# A Nanobody Against a Bacterial YybH Family Protein

Let us begin with the surface our nanobody covers. On this bacterial YybH family protein, it spans a helix, several strands and the neighbouring loops, mixing charged side chains with aliphatic and aromatic ones.

Here is the target: MNKNKPLEANNPNEPATEGVERTAQEILAALLAKDSAKVNSYYAPDAVIATSGRPAARGGEAVSRAIRNDVADPNFKMSLSNEKTEVAGSGDLAYRRGAFTITFTNPQTKQAENAAGTYLTVFRKQADGSWKVVEDFGV

And here is the starting nanobody: EVQLVESGGGLVQAGGSLRLFCAASGFTSLIGPMAWLRQAPGKRREWVALIDLDGYTQYADSVKDRFTISRDNAKNTVSLQMNSLKPEDTAIYFCARVGVFLPILWGQGTQVTVSS

Predicted complex (target, then binder):
């Protein structure tokens, strides 16, 4: 029974869409594990993470710090939906967009709270066939 | 809503100094990167300074070398030392918890007025 694309470590015949989706799932798993070094390894050295209300984190060191600081919240959790994945005709650039929910700590009540929004993530294919994030925007 | 409480604002002559303080409302350590932003009358709120959990700092060009952000995790506070103040620094100053995935959490603001 096909339960939608089983996890595979490396499949050179895998369509680019499936490779991007696998990469996104691995990033989310690393975020939920609060493994900021592993999360950062999926970002290109010149990647940008941007969201409303603060300066963008630009480049590997700024991105690494931003991720580490966010996952330090003891209630940090994230869920993502995928509304669309599109791969360029060249096969080496793709975007993924959808909705997210973030859980964070309310410092007054100490309770977990949720916020929601939308994201757009752009991936670039590497020479070894893996995908890395180059742009990661949320609203 | 999360509440951050700013203090230390006031009236000061140009060339003077002020120190602003921001405290999380009494429950736990600060929970991420902290920033100061400001809003002058009729203008957009603009970012001023950011400090992350490790103490790494960033500043807007307009305040670099005059303002210093710092945090004291034991006291659950972040502060902004503002030196060589100019009339252009007149604004409401807001403390905020900022993140790249996490939503921004605002304080109430404190007024800084710099007279000529």
């Amino acid at each position: 029974m096909n339960k939608n694309k089983p996890l595979e470590a490396n499949n050179p015949n895998e369509p680019a869409t499936e490779g991007v989706e696998r990469t996104a799932q691995e990033i989310l798993a690393a975020l939920l594990a609060k493994d900021s070094a592993k999360v950062n390894s999926y970002y290109a050295p010149d990647a940008v993470i941007a969201t409303s209300g603060r300066p963008a984190a630009r480049g590997g060191e700024a991105v690494s710090r931003a991720i580490r600081n966010d996952v330090a919240d003891p209630n940090f959790k994230m869920s993502l939906s995928n509304e669309k994945t599109e791969v360029a005709g060249s096969g080496d650039l793709a975007y993924r967009r959808g909705a997210f929910t973030i859980t964070f700590t309310n410092p007054q009540t100490k309770q977990a709270e949720n916020a929601a929004g939308t994201y757009l993530t752009v991936f670039r294919k590497q020479a070894d066939g893996s995908w890395k994030v180059v742009e990661d925007f949320g609203v | 809503e999360v509440q951050l409480v700013e203090s230390g604002g006031g009236l000061v002559q140009a060339g003077g100094s002020l120190r602003l303080f921001c405290a999380a409302s009494g429950f736990t350590s600060l929970i991420g990167p902290m920033a100061w932003l400001r809003q002058a009358p009729g203008k957009r709120r603009e970012w001023v300074a950011l400090i992350d959990l490790d103490g790494y700092t960033q500043y807007a060009d307009s305040v670099k070398d005059r303002f210093t952000i710092s945090r004291d995790n034991a006291k659950n506070t972040v502060s902004l030392q503002m030196n060589s103040l100019k009339p252009e620094d007149t604004a409401i100053y807001f403390c905020a918890r900022v993140g790249v995935f996490l939503p921004i959490l605002w304080g109430q603001g404190t007024q800084v007025t710099v007279s000529s």

Every structure and every effect on binding is a prediction model's presumably reasonable guess, and nothing is measured. Numbering runs sequentially along each chain, without an antibody scheme. Mutations are always in the binder, and each variant is compared with the parent sequence, the best design so far.

## Variant 1

Predicted affinity after L53→Y/V100→D/F101→Q stands far below that of the parent sequence. Beforehand, binder L53 touches target N69, while in CDR3, V100 rests against target I49, R54 and A66, and F101 against target L31, I67, D70 and M78. The variant has no reliable pose, plausibly because polar side chains suit this largely greasy patch poorly.

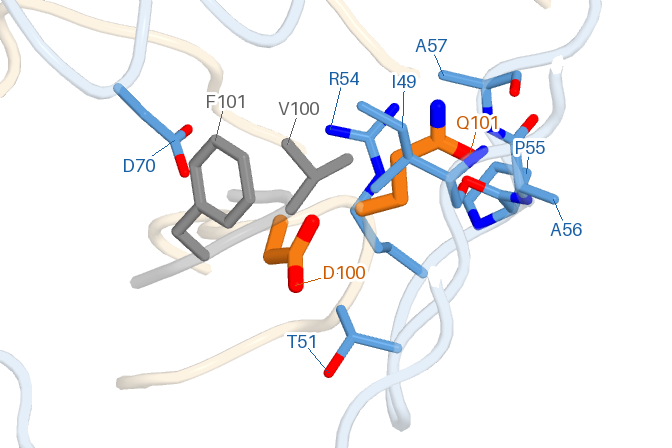
F101→Q and V100→D, laid onto the parent's pose near target I49, R54 and D70, with old side chains gray, new ones orange and target residues blue. These views use one predicted model apiece and draw its polar contacts as dashes; the discussion ignores those that don't recur across predictions.

## Variant 2

It would seem that F27→Y/D52→M/Y56→R leaves predicted affinity much lower. In the parent, binder F27 lies along target P107, Q108 and K110, while binder D52 forms a salt bridge with target R65 and binder Y56 leans on that arginine. No convincing complex emerges. Removing an acid and adding a positive charge beside R65 may be responsible.

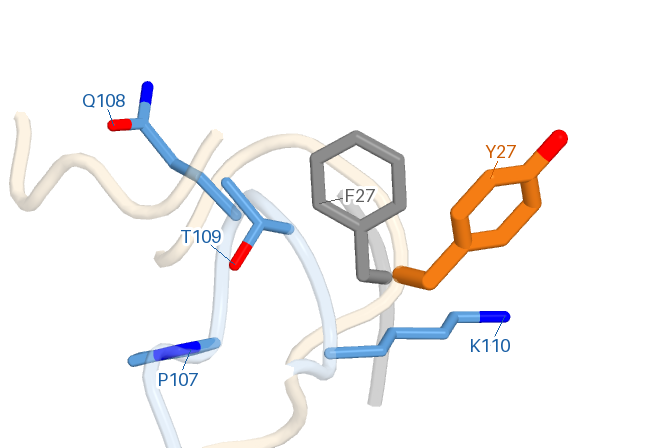
F27→Y, overlaid on the parent's pose beside target P107, Q108 and K110.

## Variant 3

Checked in silico, D54→S/Y56→W/F101→Y looks like a downgrade. Binder S54 trades a salt bridge with target R68 for a hydrogen bond to R65, and binder W56 adds target A62. Binder Y101 gains target F76 and a hydrogen bond to Y43, but loses I67. Perhaps these gains cannot repay breaking an ion pair and burying a hydroxyl.

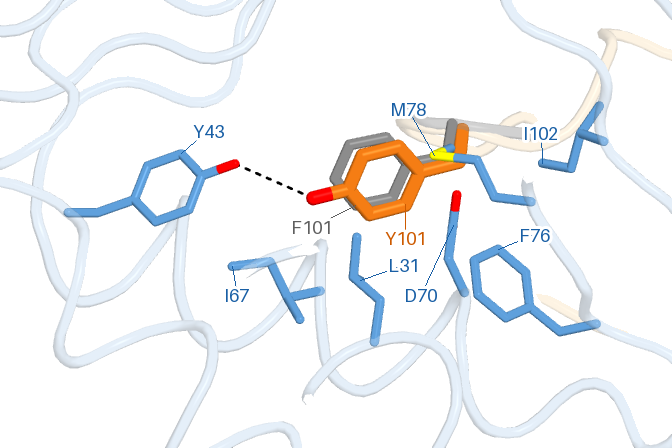
F101→Y among target L31, Y43, I67 and F76.

## Variant 4

For binding to the target, L53→K/L105→W is predicted to be detrimental. Binder position 53 gives up its packing and backbone hydrogen bond with target N69, and brings a positive charge near target R68, which suggests repulsion. Binder W105 keeps target P107 but exchanges F104 for N106 and Q108.

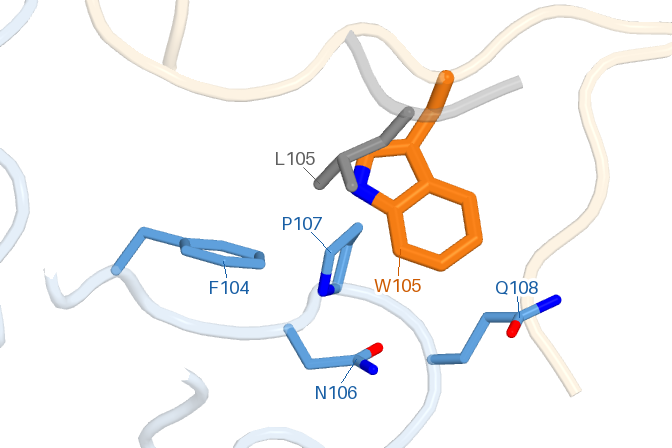
L105→W beside target F104, N106, P107 and Q108.

## Variant 5

G99→I/F101→R probably impairs binding severely, according to the prediction. Binder G99 only grazes target T51, R54 and D70, and binder F101 occupies the hydrophobic patch. The variant cannot be placed with confidence. We might infer that isoleucine crowds the loop, or that arginine is too costly to bury.

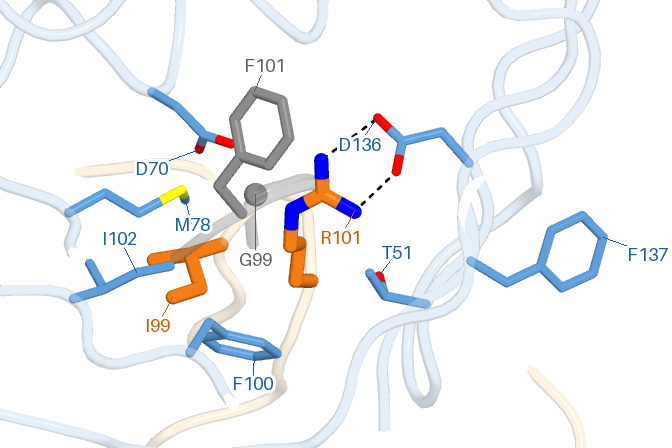
F101→R and G99→I near target T51, D70, M78 and I102.

## Variant 6

Computed affinity after I31→V/L53→Y falls below the parent's. In CDR1, position 31 leaves target T105 and P107 for A72. In CDR2, Y53 merely brushes target N69, which leucine both packs against and hydrogen-bonds through its backbone. Binder F101 also loses target I67, so the cost may extend beyond the mutated sites.

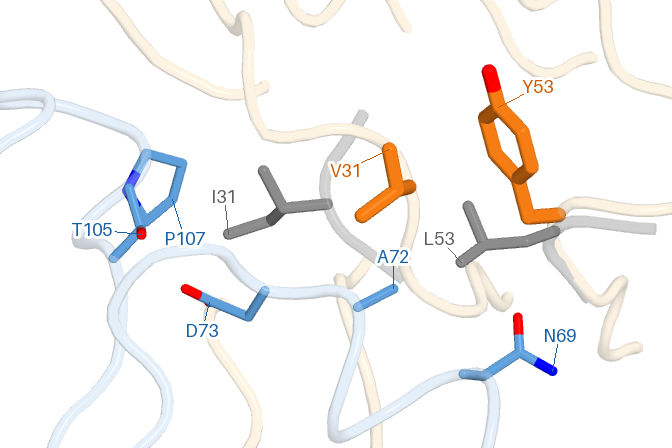
I31→V and L53→Y with target N69, A72, T105 and P107.

## Variant 7

F27→M/D52→F would seem to leave modelled affinity far lower. It removes the binder ring lying against target P107, Q108 and K110, along with the acid paired with target R65, and no trustworthy pose remains. The salt bridge is again a suspect, although position 27 changes too, just as in variant 2.

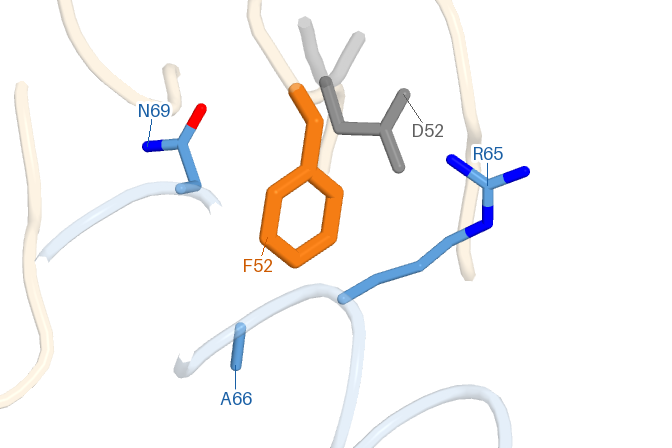
D52→F next to target R65, A66 and N69.

## Variant 8

We check V98→T/G99→E/I104→V computationally, and it looks like a major downgrade. In the parent, binder V98 contacts target R54, and binder I104 contacts target G53. Without a dependable new pose we can only speculate, but glutamate at binder position 99 sacrifices glycine's flexibility and could repel target D70.

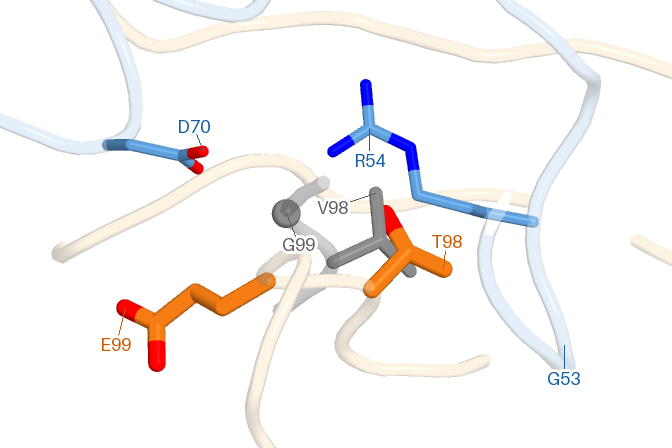
G99→E and V98→T near target G53, R54 and D70.

## Variant 9

For predicted binding, I31→M/Q58→E/I104→E is strongly detrimental. Binder I31 originally meets target T105 and P107, binder I104 meets target G53, and binder Q58 has no consistent partner. The variant finds no clear placement, and those old contacts do not explain so large a drop.

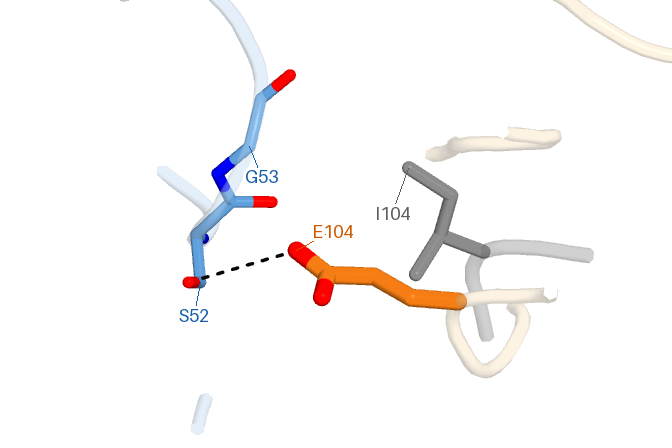
I104→E beside target S52 and G53.

## Variant 10

L53→S/R97→E/V100→K is expected to impair binding greatly. Binder L53 normally covers target N69, and binder R97 skims target D73 and F104. The new pose is uncertain, but lysine at binder position 100 would put charge where valine meets target I49 and A66, close to the positive R54.

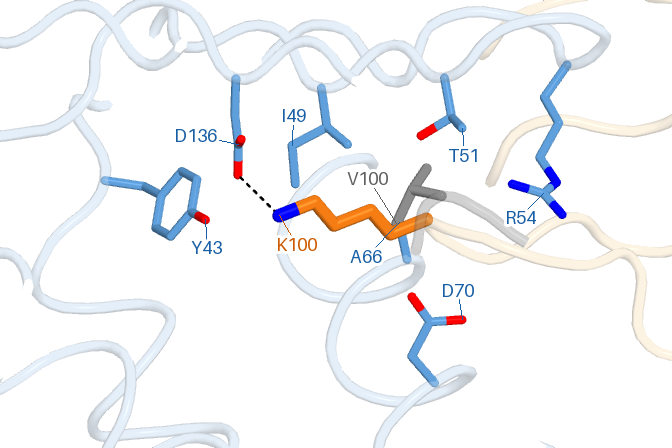
V100→K among target I49, R54, A66 and D70.

## Variant 11

Predicted affinity after V100→I/F101→W stands above that of the parent sequence. Binder W101 keeps all of phenylalanine's partners and adds target I49 and F76. Binder I100 stops packing against target R54 but gains a backbone hydrogen bond to T51, while the backbones of binder G99 and L102 now bond to R54.

Larger nonpolar side chains appear to fill the patch better, though we cannot separate their contributions. Both mutations enter the parent sequence.

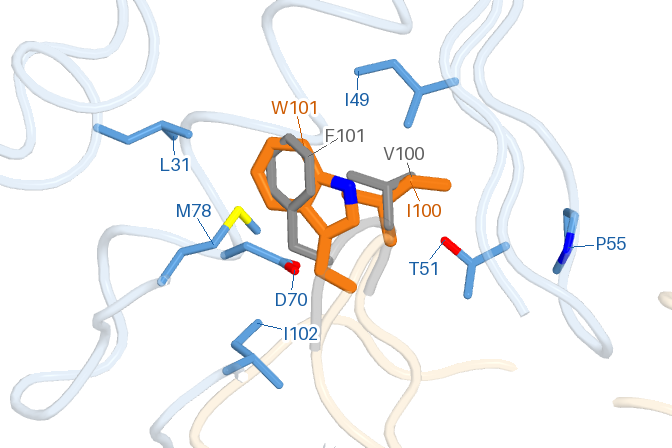
F101→W and V100→I among target L31, I49, T51, D70 and M78.

## Variant 12

It would seem that D52→Y/L102→K leaves computed affinity far below the new parent's. Binder D52 engages target R65 and N69, and binder L102 nestles against target D70, F76 and I102. The variant yields no credible complex, and either the missing salt bridge or a charge among hydrophobic neighbours could explain that.

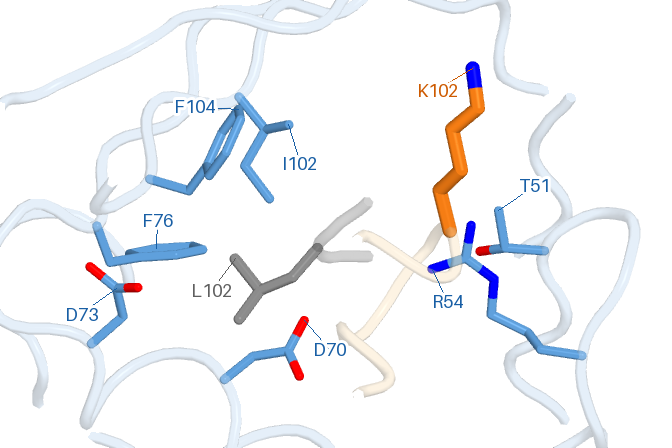
L102→K, superimposed on the parent's pose near target D70, F76 and I102.

## Variant 13

Checked in silico, L53→V/I100→L looks like a step down. Binder V53 keeps the backbone bond to target N69 but loses the packing. Binder L100 gains target I67 and a backbone bond to R54, yet binder W101 loses target I49. Leucine's different branching may disturb its neighbour, or valine may simply be too short.

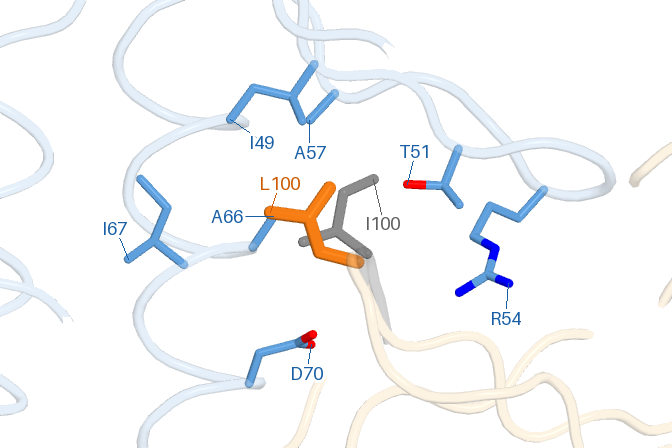
I100→L among target I49, R54, A66 and I67.

## Variant 14

For modelled binding, G99→D/I100→F/P103→I is highly detrimental. In the parent, binder G99 bonds through its backbone to target R54, binder I100 fits against target I49 and A66, and binder P103 meets target F104. No pose is well supported now. Replacing glycine and proline while adding bulk may distort CDR3.

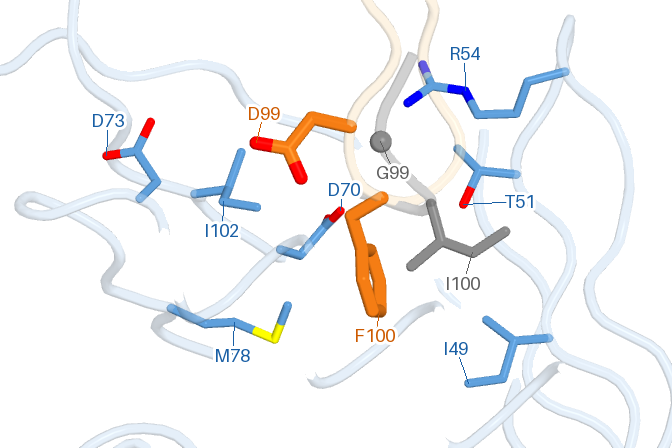
I100→F and G99→D, laid onto the parent's pose near target I49, R54 and D70.

## Variant 15

G32→L/P33→E/I104→P probably improves binding, by the model's prediction. Binder L32 reaches target D73, where glycine has no stable contact. Binder E33 replaces proline's packing against target N69 with a backbone hydrogen bond, and forms a salt bridge with target R54. Binder position 104 leaves that arginine and only skims target G53, and binder L53 loses its backbone bond to N69.

The new ion pair and packing plausibly outweigh the losses, though no mutation is tested alone. We keep all three.

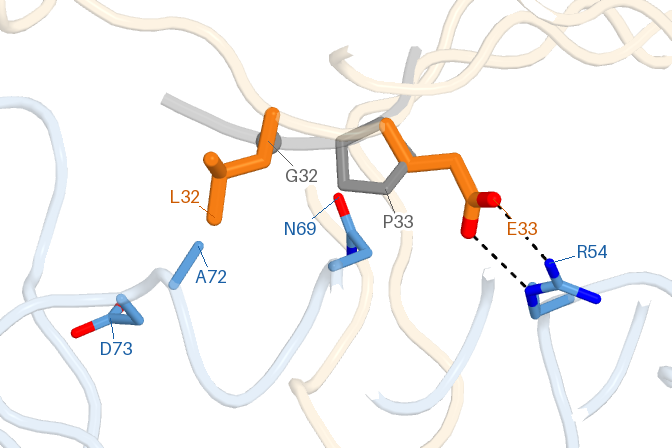
P33→E and G32→L with target R54, N69, A72 and D73.

## What this target wants

Our best design carries G32→L/P33→E/V100→I/F101→W/I104→P. It is predicted to bind far better than the start, with moderate confidence in the modelled interface.

Here is its sequence: EVQLVESGGGLVQAGGSLRLFCAASGFTSLILEMAWLRQAPGKRREWVALIDLDGYTQYADSVKDRFTISRDNAKNTVSLQMNSLKPEDTAIYFCARVGIWLPPLWGQGTQVTVSS

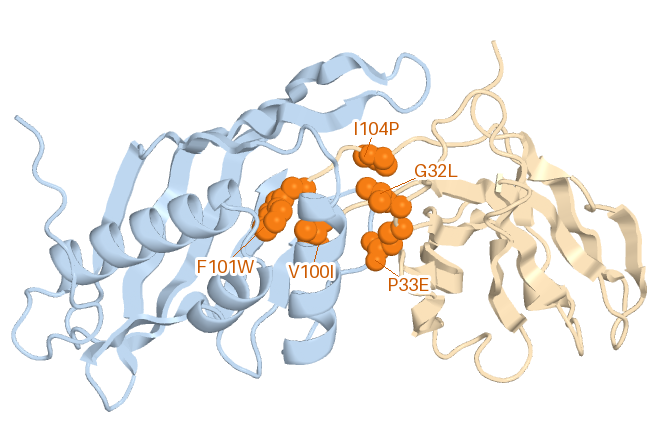
The whole final complex, with the target pale blue, the binder pale orange and side chains that differ from the start as orange spheres.

So what do the predictions favor? First, they favor a hydrophobic CDR3 tip. Isoleucine at binder position 100 sits against target I49 and A66, and tryptophan at 101 spreads over target L31, I67, F76, M78 and I102. Both, along with binder L102, make backbone hydrogen bonds to target D70.

Second, they favor acids facing the target's arginines: binder E33, D52 and D54 pair with target R54, R65 and R68, respectively. Around these, binder L32, L53 and F27 provide nonpolar packing against target D73, N69 and P107.

Finally, they disfavor charged or polar side chains at binder positions 100 to 102, replacing binder G99, D52 or L53, and positive charge near those arginines. Because the mutations always come in groups, each preference remains an inference, but together they describe a snug hydrophobic centre with complementary charges around it.